The surface covered on the target, a ChrR cupin-like domain protein from Gammaproteobacteria, comprised a loop and strand near the N-terminus together with the C-terminal stretch. The binder was a nanobody, numbered sequentially rather than by an antibody scheme. All structures and outcomes below are a structural model's predictions, plausible but untested by experiment.

Target sequence: MIIPFMKENIKWSKTPFSGVEFCWLSEKTENGRTAILKFDDHAELPLHNHPGWEQIYVLEGRLQINSEIYKTNDFALIEGKTDHSILALEPSKYITISQIEGVNIIE

Starting nanobody: EVQLVESGGGLVQAGGSLRLSCAASGSIENVEYMGWYRQAPGKQRVVVASILTGGGLIYSNSVKGRFTISRDNAKNTVYLQMNSLKPEDTAVYYCWLADMGDEDYWGQGTQVTVSS

Folding the sequences together gives this model.
């Protein structure tokens, strides 16, 4: 069975982080869940981790993830429980796949 | 227009429990995000817990496993169950709600004080 999601159905939802919005592209399953994220210029996800791995593919813009800068078509695999932050150096978008949902903010 | 009223704060001994409530009135049918922030004396307001559209949960690492956020749509109310409270949980707790428009709504804040 194919479960489609067409781009015209993207509807941006707010997060508690100013300038960071998202849309679920898939439903939660035991195989993970996919979202697209949109960052305004200099918007930030603070230091956090997830219980499972996360895969990030950059669609546009420039994002600093910890000490590295990721641009269009760059990819990162973030192992579970790895602390990371994300800063948009310009307006940016990426797709993320999360193995296990949940965000733990590191104060 | 949405109005938020927090309740359930107070003074409690360390190891105790409190349940915060945030009753929302007005048009909340298109809520995108609901959450709780806290502000300790002399510190910035920080995220404690939130429920995102589609069910995503966010917790601060300092409260994970002790605090539980939940929502009762029938009562237009969001809750924060706070267990195993510690003195460092002492803060003013704010309910926050974002709808589909450009409006963000904040409650007035409720004081939580945890004595050692």
């Amino acid at each position: 069975m194919i479960i489609p999601f067409m781009k015209e159905n993207i509807k941006w939802s707010k997060t508690p982080f100013s300038g960071v919005e998202f849309c679920w592209l898939s439903e939660k399953t035991e195989n993970g869940r996919t979202a697209i994220l949109k960052f305004d210029d200099h918007a930030e996800l603070p230091l956090h981790n997830h219980p499972g791995w996360e895969q990030i593919y950059v669609l546009e813009g420039r994002l600093q993830i910890n000490s590295e800068i990721y641009k269009t078509n760059d990819f990162a695999l973030i192992e579970g429980k790895t602390d990371h932050s994300i800063l948009a150096l310009e307006p940016s978008k990426y797709i993320t796949i999360s193995q296990i949902e949940g965000v733990n903010i590191i104060e | 227009e949405v109005q938020l009223v927090e309740s359930g704060g107070g003074l409690v001994q360390a190891g105790g429990s409190l349940r915060l409530s945030c009753a929302a009135s007005g048009s909340i049918e298109n809520v995108e995000y609901m959450g709780w922030y806290r502000q300790a004396p002399g510190k910035q307001r920080v995220v404690v817990a939130s429920i995102l559209t589609g069910g995503g949960l966010i917790y601060s690492n300092s409260v994970k496993g002790r605090f539980t956020i939940s929502r009762d749509n029938a009562k237009n109310t969001v809750y924060l169950q706070m267990n195993s409270l510690k003195p460092e949980d002492t803060a003013v707790y704010y309910c926050w709600l974002a709808d589909m428009g450009d409006e963000d709504y904040w409650g007035q804040g409720t004081q939580v004080t945890v004595s050692s």

Each trial mutated the working design, the best so far, and was compared with it.

## Trial 1

G54S was inferior by the score and was dropped. In CDR2, the backbone of Gly54 had hydrogen-bonded to target Arg33, which serine only grazed. Binder Thr53 also lost its backbone bond to target Trp24, suggesting that the added side chain disturbed the loop.

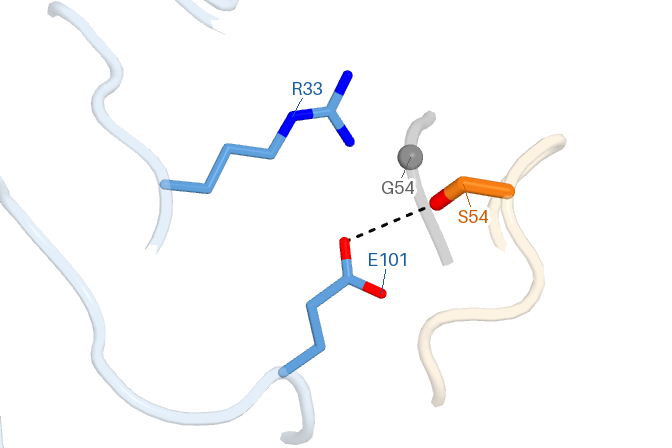
G54S near target Arg33 and Glu101, with the old side chain gray, the new one orange and target residues blue. Here and below, any dashes link polar atoms that lie close in one sampled model; the description keeps to bonds found in a majority of the models.

## Trial 2

L52I/T53F/A98E scored as far inferior and was discarded. Binder Leu52 had rested against target Phe22, Thr53 had bonded to target Trp24, and Ala98 had skimmed target Lys14. The variant could not be placed reliably, leaving the cause unresolved.

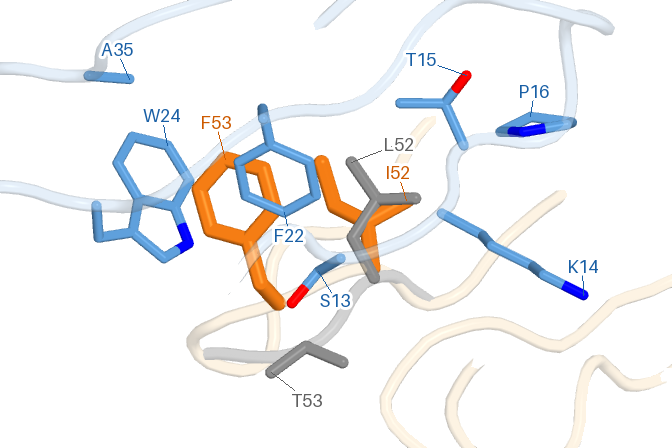
T53F and L52I beside target Pro16, Phe22 and Trp24.

## Trial 3

Y33N/D102N was superior by the score and became the working design. In CDR1, Asn33 exchanged tyrosine's packing against target Pro16 for a hydrogen bond to the backbone of target Lys14. In CDR3, Asp102 had hardly reached that lysine, whereas Asn102 packed against it and bonded to it and to the backbone of target Trp12. Amides, which both donate and accept hydrogen bonds, plausibly suited this loop, although neither mutation was tested alone.

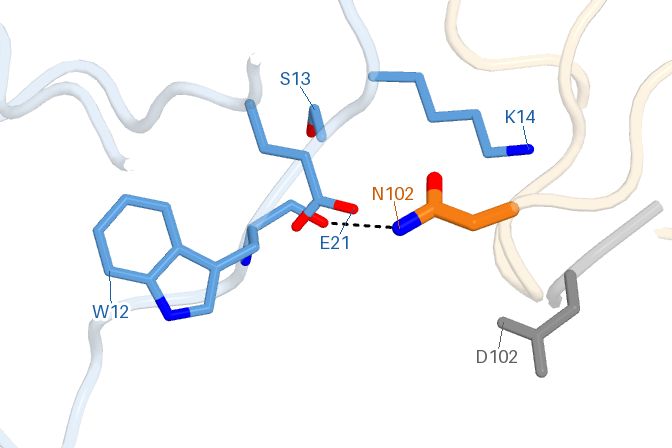
D102N with target Trp12, Ser13, Lys14 and Glu21.

## Trial 4

E103W left the score essentially unchanged and was not kept. Glu103 in CDR3 had no stable target contact, and tryptophan merely brushed target Lys14. Binder Asn102 lost two hydrogen bonds at no evident net cost.

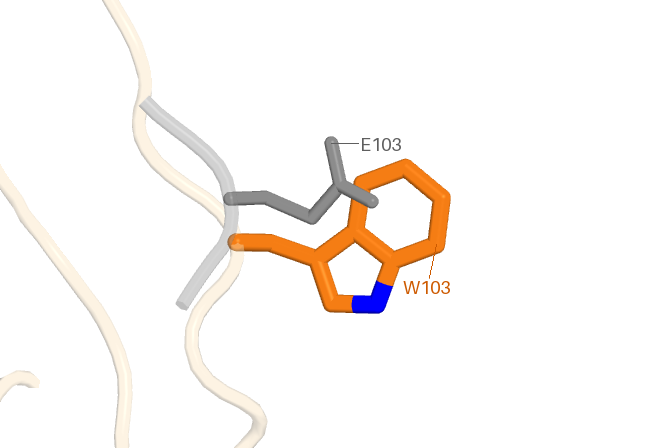
E103W, with no target residue close enough to draw.

## Trial 5

N33P/L57I was level with the working design, which was retained. Proline gave up Asn33's bond to target Lys14, but binder Asp99 and Met100 gained contacts with that lysine, perhaps compensating. Ile57 preserved leucine's backbone pairing with target Val103.

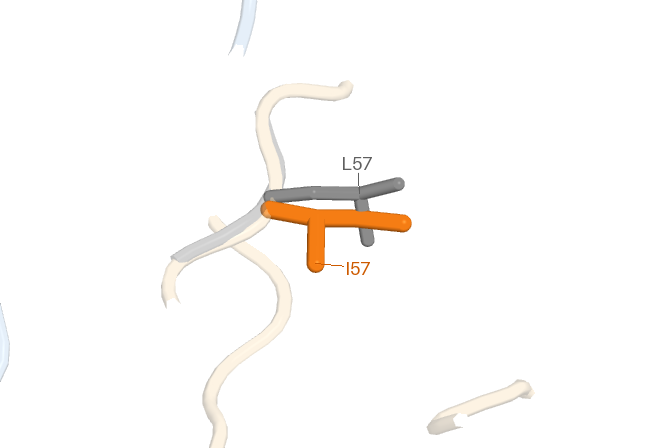
L57I, with no target residue near enough to show.

## Trial 6

L52K/T53L/G55L was markedly inferior by the score and was rejected. The original CDR2 residues had contacted target Phe22 and Trp24 and lightly touched Glu101. No dependable binding geometry emerged. Charge beside an aromatic ring or added bulk in the loop could have been responsible.

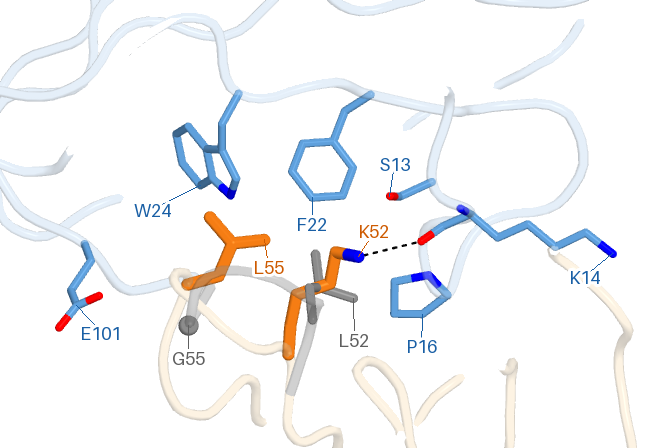
L52K and G55L near target Phe22, Trp24 and Glu101.

## Trial 7

G56F proved superior by the score and was carried forward. Gly56 in CDR2 had scarcely touched target Trp24, while phenylalanine lay against target Trp24, Glu101, Gly102 and Val103. Binder Thr53 also gained a second hydrogen bond to that tryptophan. Covering this partly hydrophobic patch apparently outweighed the hydrogen bonds lost by binder Gly54 and Asn102.

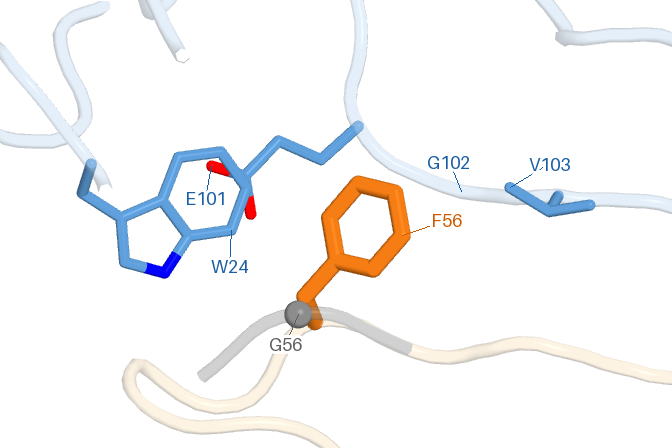
G56F with target Trp24, Glu101, Gly102 and Val103.

## Trial 8

With N33E/L52Y/Y59S, the design was far inferior by the score, and the mutations were abandoned. Asn33 had bonded to target Lys14, Leu52 had packed against target Phe22, and Tyr59 had paired with the backbone of target Val103 and Ile105. The predicted complex was too uncertain to show which replacement mattered.

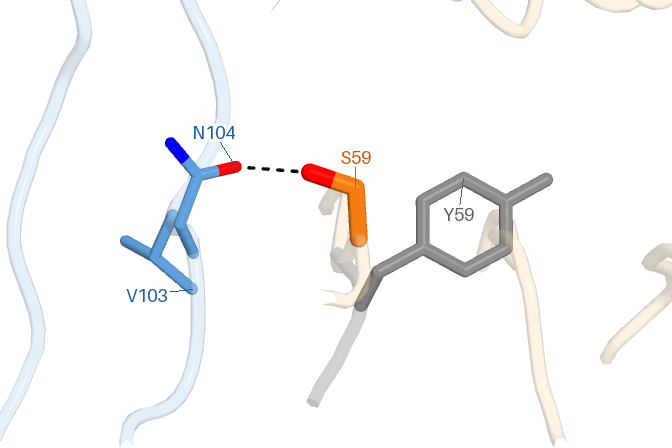
Y59S beside target Val103 and Asn104.

## Trial 9

L57G alone scored as greatly inferior and was not adopted. Leucine's backbone pairing with target Val103 gave way to glancing contact, and binder Arg38 lost its salt bridge to target Glu107. Since isoleucine had preserved the pairing, glycine's flexibility probably loosened the extended conformation it required.

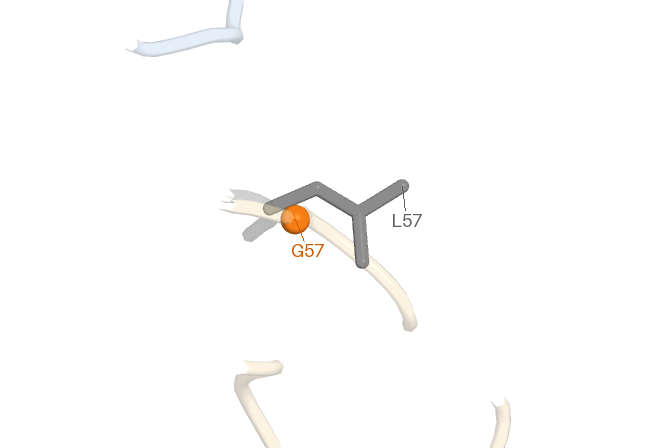
L57G, with no target residue within drawing range.

## Trial 10

F56L/L57F made no appreciable difference to the score and was set aside. Leu56 covered the same target residues as phenylalanine, and Phe57 remained paired with target Val103. Position 56 thus seemed to reward hydrophobic bulk without requiring a ring.

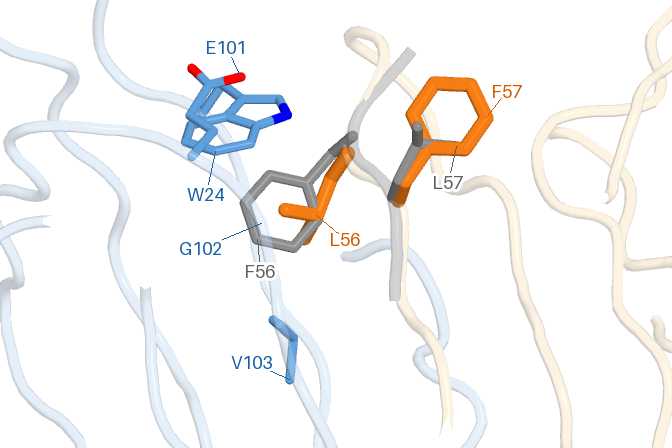
F56L and L57F near target Trp24, Glu101, Gly102 and Val103.

## Trial 11

E103H/D104S was neither superior nor inferior, so the working design stood. In CDR3, His103 grazed target Lys14 as glutamate had, and Ser104 packed against it as aspartate had. These negative charges appeared dispensable despite the nearby lysine.

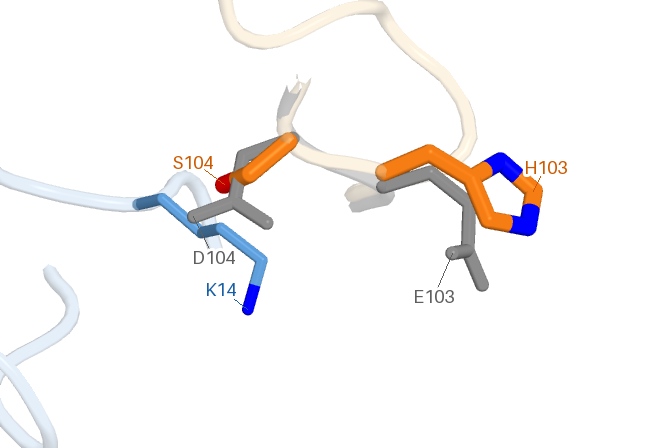
D104S and E103H with target Lys14.

## Trial 12

The score rated A98V superior, and it joined the working design. Both alanine and valine packed against target Lys14, but the larger side chain presumably fitted lysine's aliphatic stem more closely. Hydrogen bonds also formed from binder Asn33 to target Ser13 and from binder Asn102 to the backbone of target Trp12.

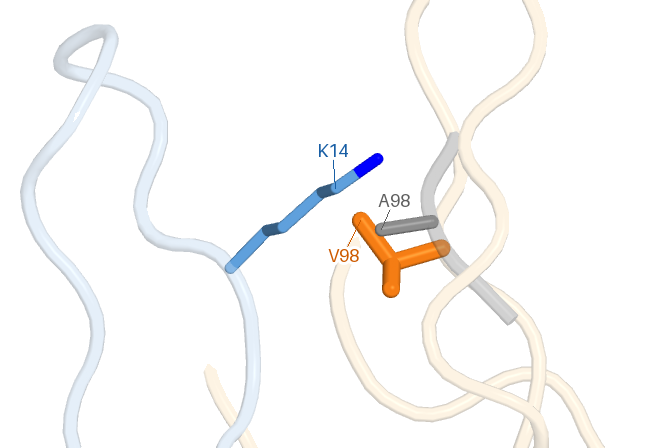
A98V beside target Lys14.

## Trial 13

T53S scored about the same as the working design and was not retained here. Serine kept both of threonine's hydrogen bonds to target Trp24, suggesting that the methyl group added little.

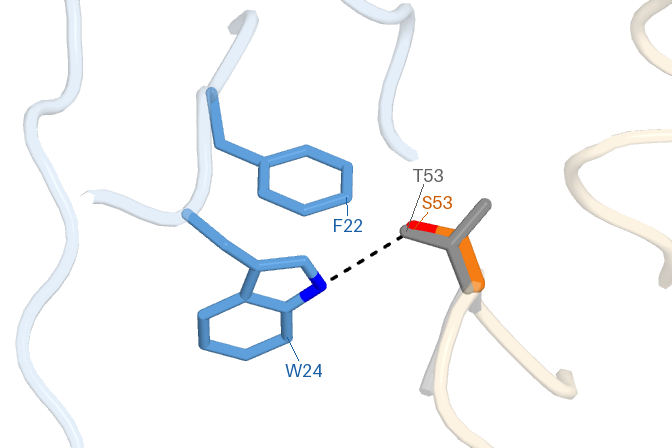
T53S with target Phe22 and Trp24.

## Trial 14

M100F had no real effect on the score and was left out. This CDR3 residue kept its backbone bond to target Lys11, and the ring's added packing against that lysine brought no discernible benefit.

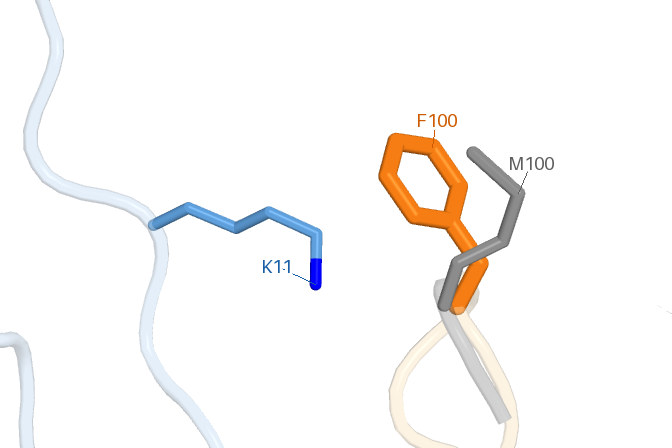
M100F beside target Lys11.

## Trial 15

N33A/T53P/N102D was substantially inferior by the score and was dropped. Ala33 lost asparagine's bonds to target Ser13 and Lys14. Pro53 gained packing and kept the backbone bond to target Trp24, but lost the side-chain bond. Asp102 shed much of asparagine's hydrogen bonding and placed a negative charge near target Glu21, previously a bonding partner. Repulsion probably contributed, although the effects could not be separated.

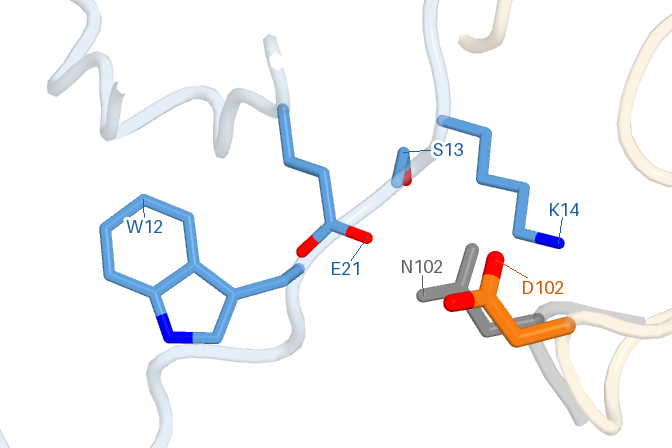
N102D with target Trp12, Ser13, Lys14 and Glu21.

## Trial 16

Y59Q matched the working design by the score and did not replace it. Glutamine maintained the backbone pairing with target Val103 and Ile105, so the tyrosine ring appeared unnecessary.

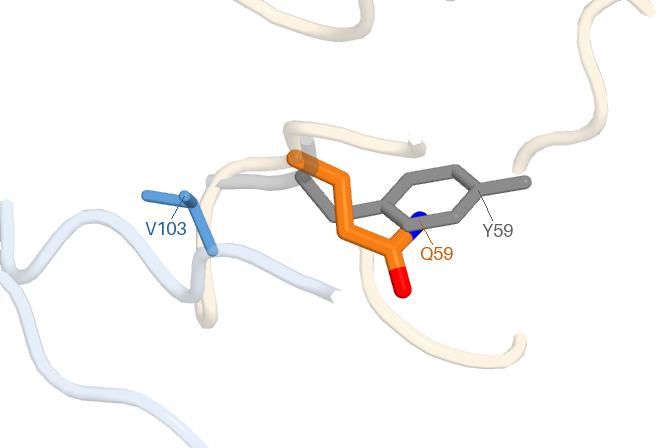
Y59Q beside target Val103.

## Trial 17

S50A/Y59A/E103P came out inferior by the score and was discarded. Direct contacts persisted: residue 50 skimmed target Pro16, residue 59 kept its backbone pairing, and residue 103 brushed target Lys14. Elsewhere, binder Glu32 and Met100 lost their bonds to target Lys11, and binder Trp96 its packing against target Lys14. Proline may have reshaped CDR3, but its effect was not isolated.

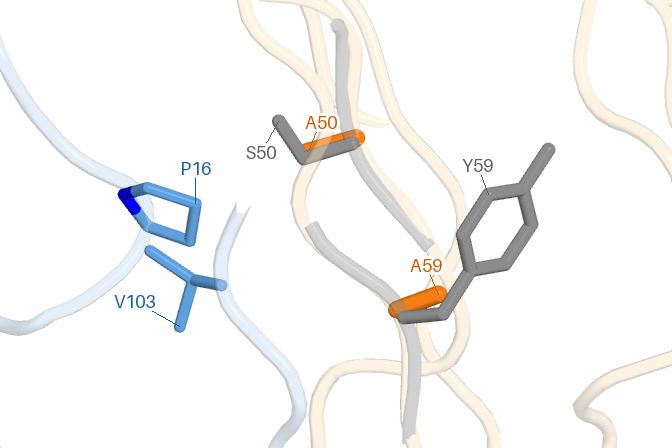
Y59A and S50A near target Pro16 and Val103.

## Trial 18

M34A/T53S/M100D was superior by the score and became the working design. Residue 34 in CDR1 had no stable target contact before or after, Ser53 kept both bonds to target Trp24, and Asp100 kept the backbone bond to target Lys11. Binder Glu32 lost its salt bridge to that lysine, so the contacts did not explain the gain. T53S had been neutral alone, pointing to the other mutations or the combination.

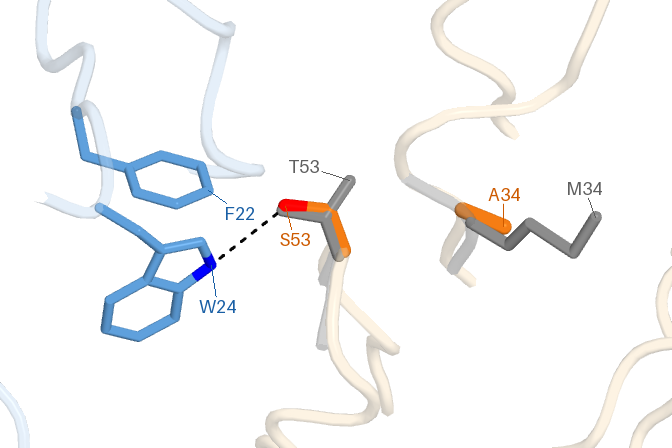
T53S and M34A, with target Phe22 and Trp24.

## The resulting design

The best design carried Y33N/M34A/T53S/G56F/A98V/M100D/D102N. It was far superior to the start by the score, and its interface was predicted with confidence.

Final nanobody: EVQLVESGGGLVQAGGSLRLSCAASGSIENVENAGWYRQAPGKQRVVVASILSGGFLIYSNSVKGRFTISRDNAKNTVYLQMNSLKPEDTAVYYCWLVDDGNEDYWGQGTQVTVSS

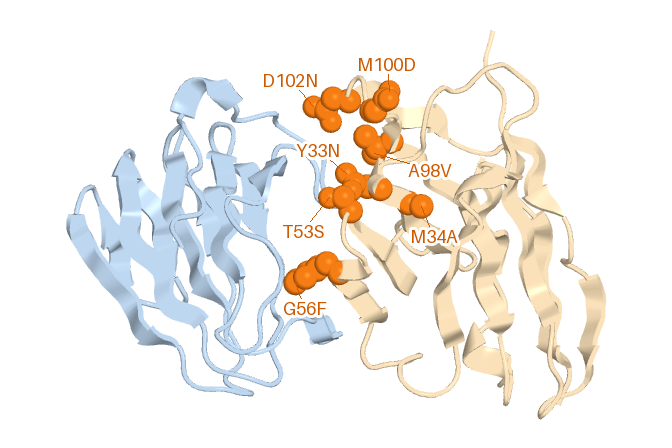
The final complex, with the target pale blue, the binder pale orange and side chains differing from the start as orange spheres.

## What the target favored

Along the target's C-terminal stretch, the predictions favored backbone pairing of binder positions 57 and 59 with target Val103 and Ile105. Leucine, isoleucine or phenylalanine served at 57, and tyrosine or glutamine at 59. Binder Ser60, Asn61 and Ser62, never varied, extended the contact to target Glu107.

Around target Trp24, they favored a large hydrophobic residue at binder position 56 and serine or threonine at 53, with binder Leu52 against target Phe22. On the target loop from Lys11 to Pro16, they favored valine at binder position 98 and asparagines, introduced together, at 33 and 102. The unchanged binder Tyr37, Val47, Ile58 and Trp96 surrounded target Pro16, while extra bulk at binder positions 100 and 103 gained nothing.

The clearest substitutions to avoid were glycine at binder position 57 and, less severely, serine at 54. Replacing binder Leu52, putting a nonpolar residue at 53 and returning aspartate to 102, near target Glu21, were also suspect, although each was tested only in combination.